Substitutions in a minibinder against a DUF1871 domain-containing protein

The surface our binder covers is a mostly helical patch on a DUF1871 domain-containing protein from Bacillales. It offers leucines and aromatic rings alongside polar and charged side chains, with a short stretch of loop adjoining them.

Here is the target: MNTTNQIVTRVINDWDPIGLLAGGAPENEYDIEINEIVEKCIMCENETDLARQIYKVFYEKMGIKLNQLTCLKHAFNIIEQTDE

And here is the starting minibinder, 93 residues long: DFELLSEEDVEDIEFTLDLISEEDFDEFEEVVLAEYGGNENVQEMLRFVRSLFKRKIAKKKAKGKKLPSPLSSKDAKLVIKALSKFAAKVANQ

Folding the sequences together gives this model.
Amino acid sequence: MNTTNQIVTRVINDWDPIGLLAGGAPENEYDIEINEIVEKCIMCENETDLARQIYKVFYEKMGIKLNQLTCLKHAFNIIEQTDE
Amino acid sequence: DFELLSEEDVEDIEFTLDLISEEDFDEFEEVVLAEYGGNENVQEMLRFVRSLFKRKIAKKKAKGKKLPSPLSSKDAKLVIKALSKFAAKVANQ
């Protein structure tokens, strides 16, 4: 059984939303954003809420406007795994 | 304006409405009406959400932005599933 942190870490790092890991950044590069998403995930009622939080965290901390559909797809992926 | 949904719910709905075409929205309405069509609160929610959607489309046109094309069948199902949860929430009120 994976923790929520393990699930979100895998989803975000595999996605590598702005290419930092592919560009040589260490595997913990997104950990600040991941930790905030995990905290917010506990309070999310649905996939749309989580998708919006993923979008907001990257916008607020990195100034990056992520693709909203992609955020929604990853939110579904995260919630599906946590519901296992 | 629609009291059965929180301000956060409205923000979540608007986030998702950014993704869809009018054709996708019509499909969403068909899905919700098939399941909840006898629920007066859900019908009112649909009218409210359509007004939000129409306003978003008008704003995009005024700014010269491209309107979304219809989503693939797979993506449409995912977005409609996400939006339909608000209908379920309203139906349980």

The binder meets this patch with helices 1 and 4. Each candidate makes one substitution in the parent, meaning the best design so far. Every structure we discuss, and every gain, loss or tie, is estimated by computation rather than measured.

1. Taken on its own, V to F at position 79 is predicted to disfavor binding strongly. In helix 4, the valine only grazes the target's L69 and L72, and with phenylalanine the binder cannot be placed reliably. Light contact, it seems, need not mean room for a ring.

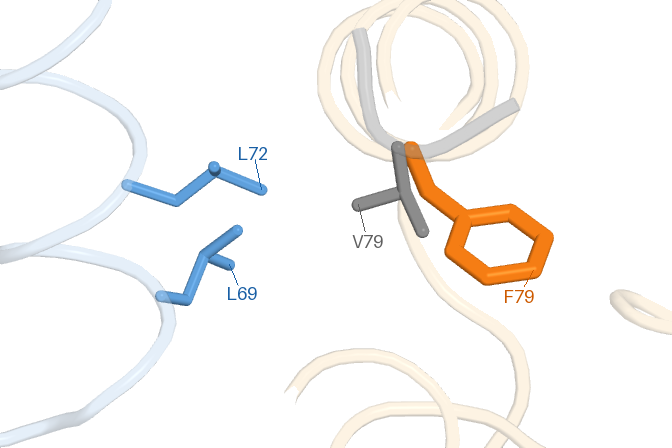
V to F at position 79, with the old side chain in gray, the new one in orange, and target residues L69 and L72 in blue. Throughout, dashed lines are the polar contacts of just the one model drawn; some don't hold up in repeat predictions, and the text doesn't count them.

2. L to F at position 78: predicted binding deteriorates sharply versus the parent. This helix 4 leucine rests against the target's L72 and F76, whereas phenylalanine meets K73 and F76. Both side chains are hydrophobic, so the trouble probably lies in the ring's bulk or flat shape.

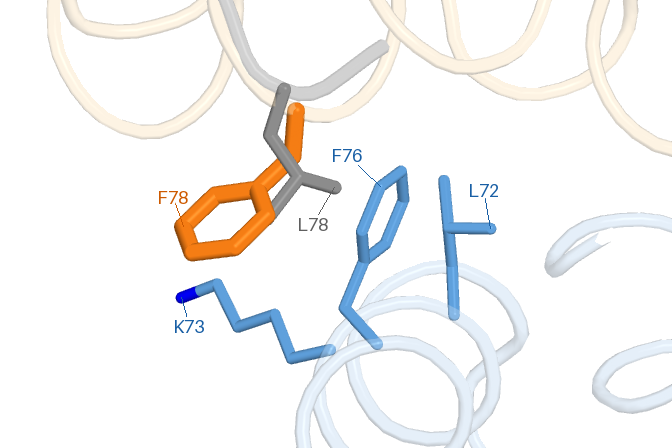
L to F at position 78, beside target residues L72, K73 and F76.

3. D to N at position 12, compared with the parent, is predicted to roughly preserve affinity. Either residue sits in helix 1 against the target's T48 and D49. Asparagine trades the salt bridge to target R52 for a hydrogen bond, but also removes a negative charge near D49. Those effects may cancel, and we keep the aspartate.

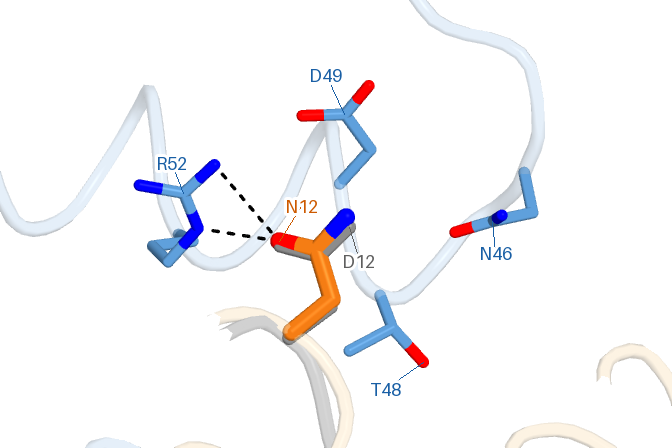
D to N at position 12, with target residues T48, D49 and R52.

4. By itself, F to W at position 15 appears binding-neutral in the model. Like the phenylalanine in helix 1, tryptophan lies against the target's A51, R52, Y55 and Q68, with a backbone hydrogen bond to Q68. Elsewhere, binder E8 loses its salt bridge to R52. The larger ring seems tolerated, but it is not carried forward.

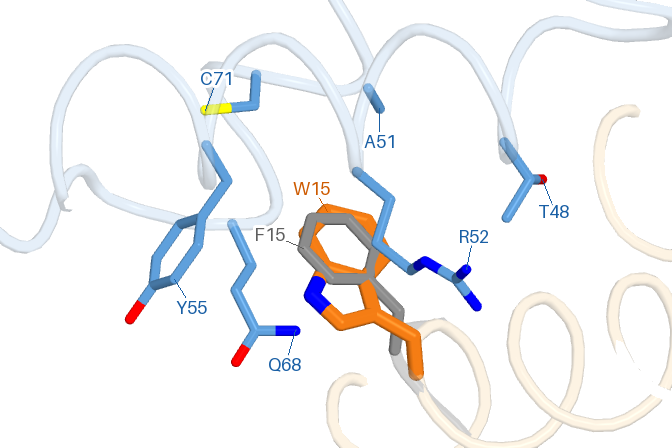
F to W at position 15, among target residues A51, R52, Y55 and Q68.

5. F to I at position 15: computed binding falls steeply versus the parent. No dependable arrangement of the complex emerges, so we have no new contacts to read. A short, branched side chain presumably cannot cover the surface that the ring spans, from the target's A51 across to Q68.

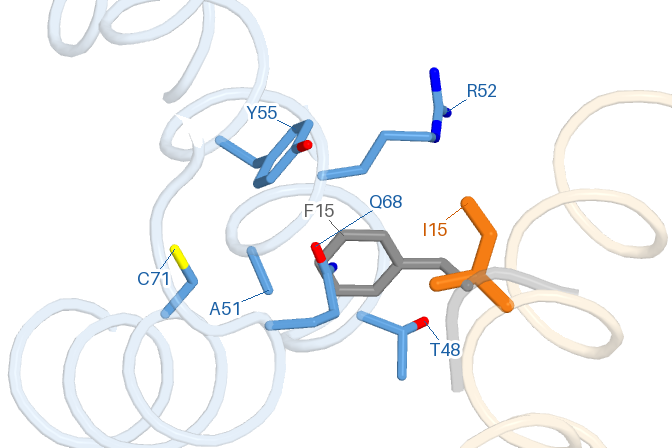
F to I at position 15, among target residues A51, R52, Y55 and Q68.

6. D to R at position 75, set against the parent, is predicted to reduce affinity. The aspartate, in helix 4, touches the target's L69 and forms a salt bridge with its K73. Arginine still reaches L69 but loses the bridge, and a positive charge is likely a poor neighbor for that lysine.

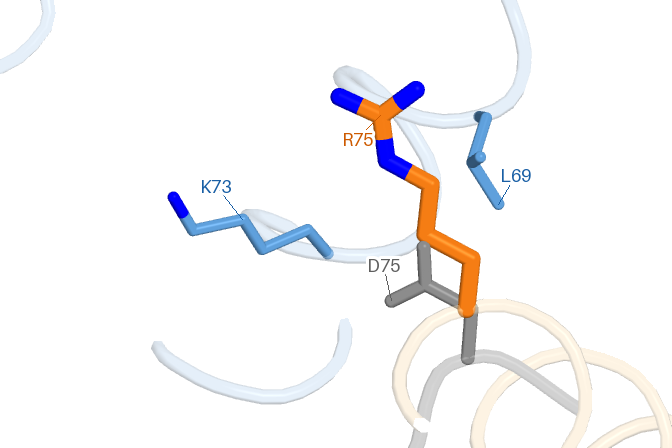
D to R at position 75, near target residues L69 and K73.

7. Considered alone, A to I at position 82 is expected to disfavor binding heavily. Alanine's methyl group tucks in from helix 4 against the target's L72 and F76. With isoleucine, the binder's position becomes uncertain, which suggests that this space is too tight for a branched side chain.

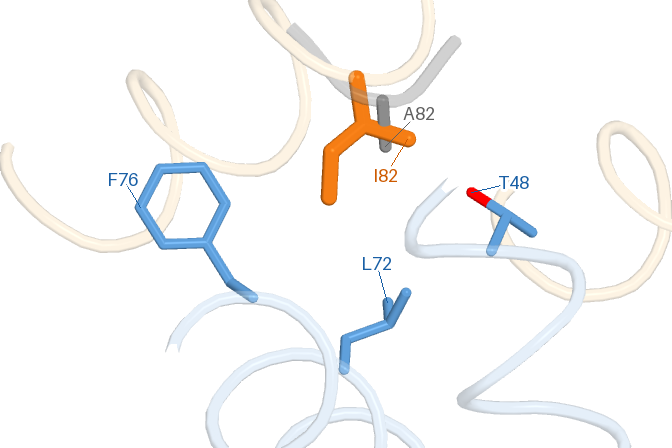
A to I at position 82, with target residues T48, L72 and F76.

8. K to D at position 81: modelled binding weakens versus the parent. This helix 4 lysine leans on the target's F76, plausibly through the hydrocarbon part of its long side chain. The shorter aspartate makes no lasting contact with the target, and binder F86 also comes away from target T48.

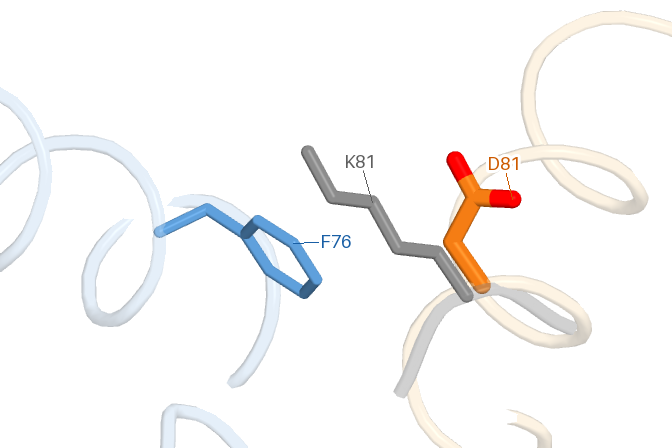
K to D at position 81, beside target residue F76.

9. D to H at position 12, compared with the parent, is predicted to reduce affinity greatly. Aspartate fits against the target's T48 and D49 while pairing with R52, but histidine leaves us without a trustworthy complex. Since neutral asparagine is tolerated here, the ring's size or shape is a likelier cause than the lost charge.

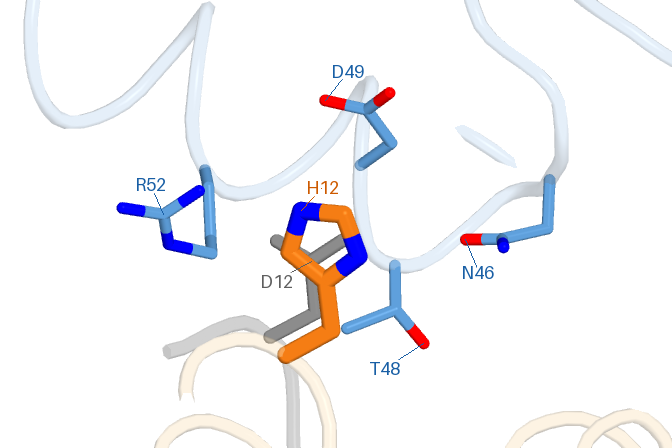
D to H at position 12, with target residues T48, D49 and R52.

10. On its own, L to N at position 78 is computed to disfavor binding severely. A polar amide replaces the leucine that lies against the target's L72 and F76, and the binder finds no convincing placement. Together with the phenylalanine result, this suggests that both leucine's greasiness and its shape matter.

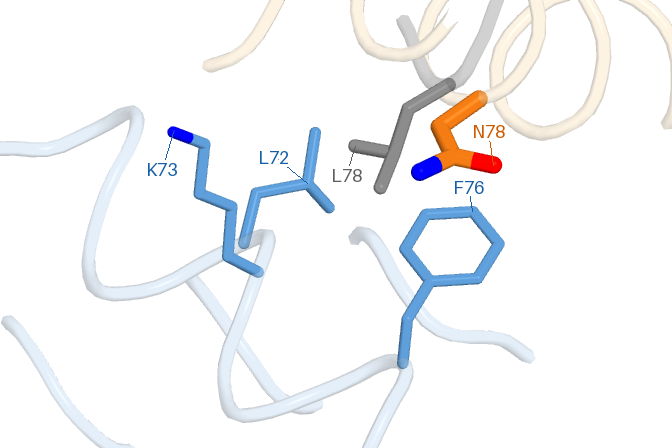
L to N at position 78, beside target residues L72, K73 and F76.

11. K to Y at position 85: predicted binding improves over the parent. The lysine, in helix 4, forms a salt bridge with the target's E47. Tyrosine instead settles against N46 in the target's loop, while binder F86 loses touch with target T48. A ring lying on the loop may be worth more than that charge pair. This candidate becomes the parent.

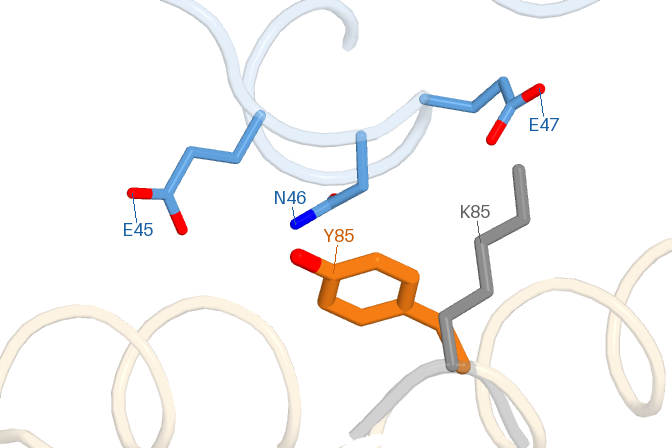
K to Y at position 85, near target residues E45, N46 and E47.

12. A to S at position 82, relative to the new parent, is predicted to lower affinity. Serine gains a hydrogen bond to the target's T48 and stays against F76, but leaves L72. Binder L78 also loses the contact it has with target K73 in this parent. Perhaps the bond cannot repay the cost of putting a hydroxyl in hydrophobic surroundings.

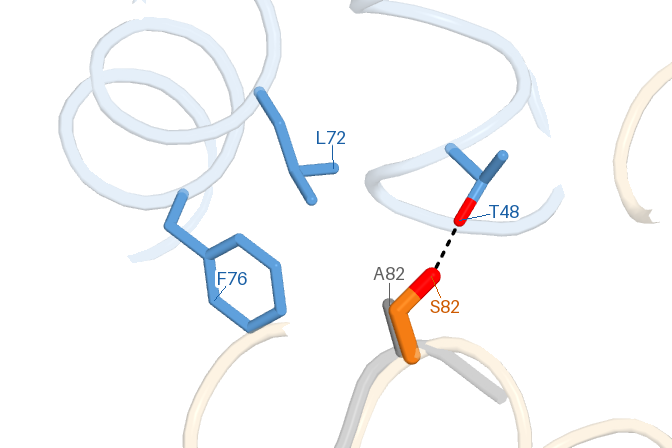
A to S at position 82, with target residues T48, L72 and F76.

13. Taken alone, D to Q at position 75 appears to disfavor binding in the model. Glutamine maintains contact with the target's L69 but cannot form the salt bridge to K73. A neutral and a positive replacement have now both fallen short, pointing to the negative charge as the useful feature.

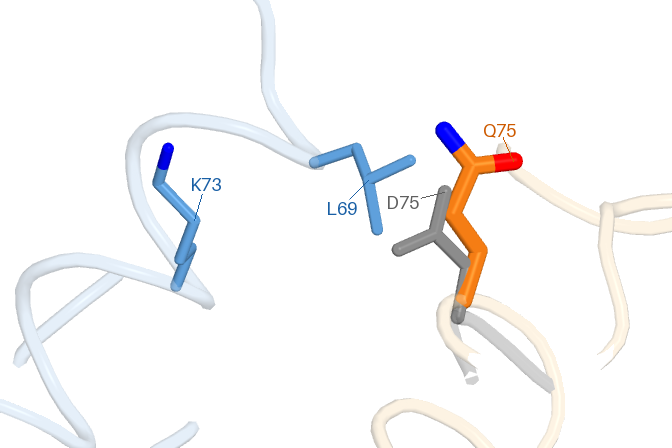
D to Q at position 75, near target residues L69 and K73.

14. F to L at position 15: computed binding deteriorates drastically versus the parent. As with isoleucine, the model cannot say reliably where the binder sits. Given that tryptophan is tolerated, the surface around the target's R52 and Y55 seems to call for a broad aromatic face.

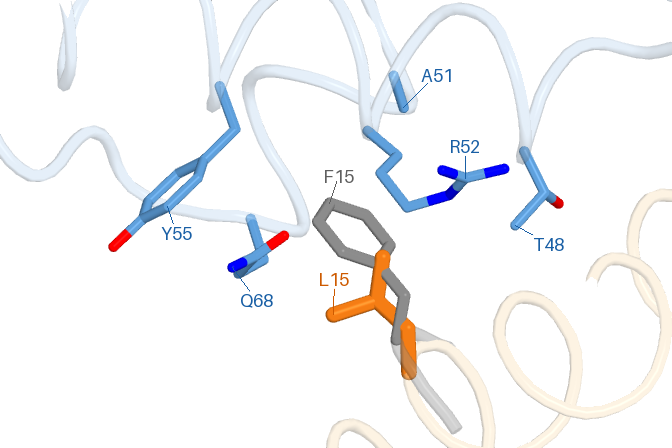
F to L at position 15, among target residues A51, R52, Y55 and Q68.

15. L to I at position 19, compared with the parent, is predicted to enhance affinity. Both isomers reach from helix 1 to the target's Q68 and L69, and binder E8 loses its salt bridge to target R52. The contacts therefore do not explain the gain. We carry I19 forward along with Y85.

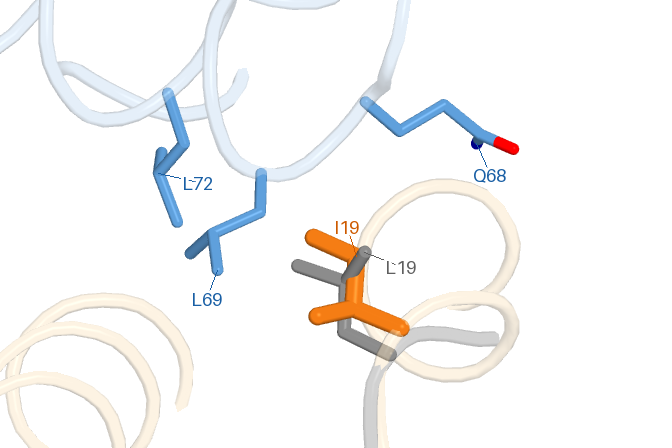
L to I at position 19, beside target residues Q68, L69 and L72.

16. As a lone substitution in this updated parent, A to S at position 82 is predicted to disfavor binding. This time serine keeps alanine's contacts with the target's L72 and F76 while adding the hydrogen bond to T48. Losing L72 thus cannot account for both serine results, and the hydroxyl's polarity or extra bulk is the more consistent explanation.

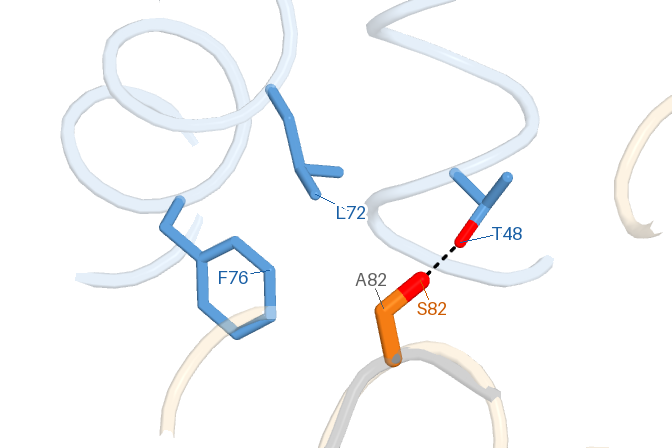
A to S at position 82, with target residues T48, L72 and F76.

17. D to N at position 12: modelled binding holds about steady versus the current parent. Again the contacts with the target's T48 and D49 persist, the nearby like charge disappears, and the salt bridge to R52 becomes a hydrogen bond. The exchange still looks even, and aspartate stays.

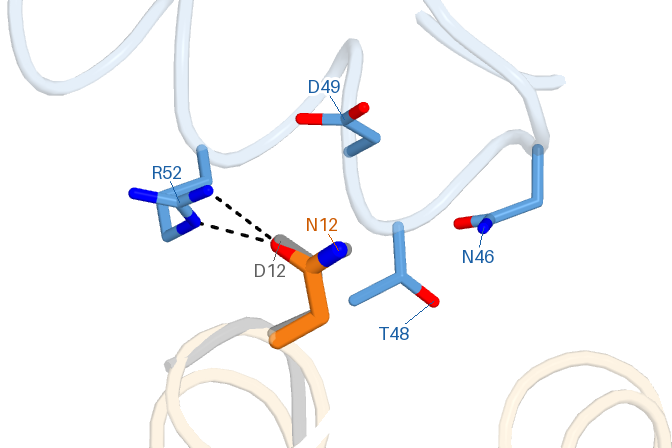
D to N at position 12, with target residues T48, D49 and R52.

18. T to L at position 16, compared with the parent, is predicted to raise affinity. The threonine in helix 1 only brushes the target's T48, while leucine nestles against both T48 and L72. The added hydrophobic contact seems to outweigh the loss of the backbone hydrogen bond between binder F15 and target Q68. We keep this substitution.

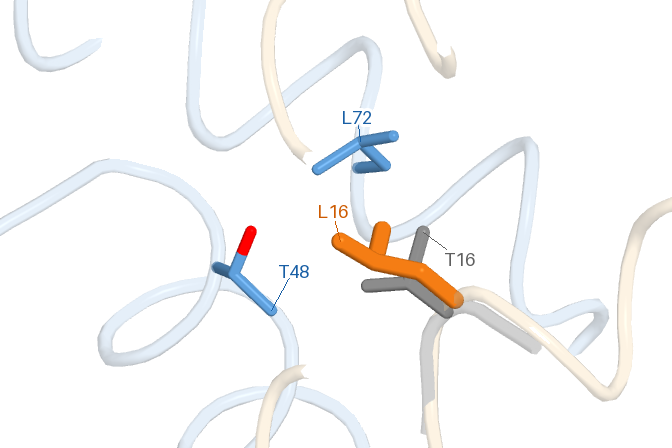
T to L at position 16, beside target residues T48 and L72.

The best design overall combines T to L at position 16, L to I at position 19 and K to Y at position 85. It is predicted to bind far better than the starting design, and its interface is modelled with confidence.

Here is its sequence: DFELLSEEDVEDIEFLLDIISEEDFDEFEEVVLAEYGGNENVQEMLRFVRSLFKRKIAKKKAKGKKLPSPLSSKDAKLVIKALSYFAAKVANQ

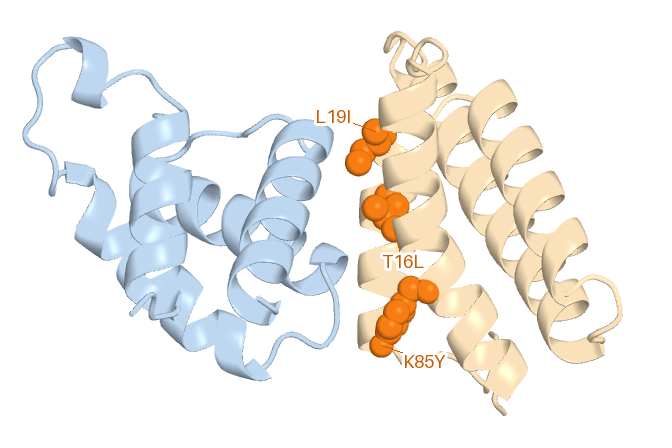
The whole final complex, with the target in pale blue, the binder in pale orange, and the side chains that differ from the start as orange spheres.

So what does this target want from a binder? On helix 1, the predictions favor an aromatic ring at position 15 against the target's R52 and Y55, leucine at 16 reaching its T48 and L72, and isoleucine at 19 against its Q68 and L69. Position 12 accepts either aspartate or asparagine as a compact partner for target R52.

On helix 4, they favor a negative charge at position 75 for the target's K73. Around its F76, they prefer leucine at 78, the long lysine at 81 and a small alanine at 82. At 85, they favor tyrosine lying on the target's N46.

The predictions argue most strongly against extra bulk at binder positions 12, 79 and 82, aliphatic replacements at 15, and a ring or an amide at 78. They also discourage removing the negative charge at 75, or placing aspartate at 81 or serine at 82, even though that serine brings a new hydrogen bond.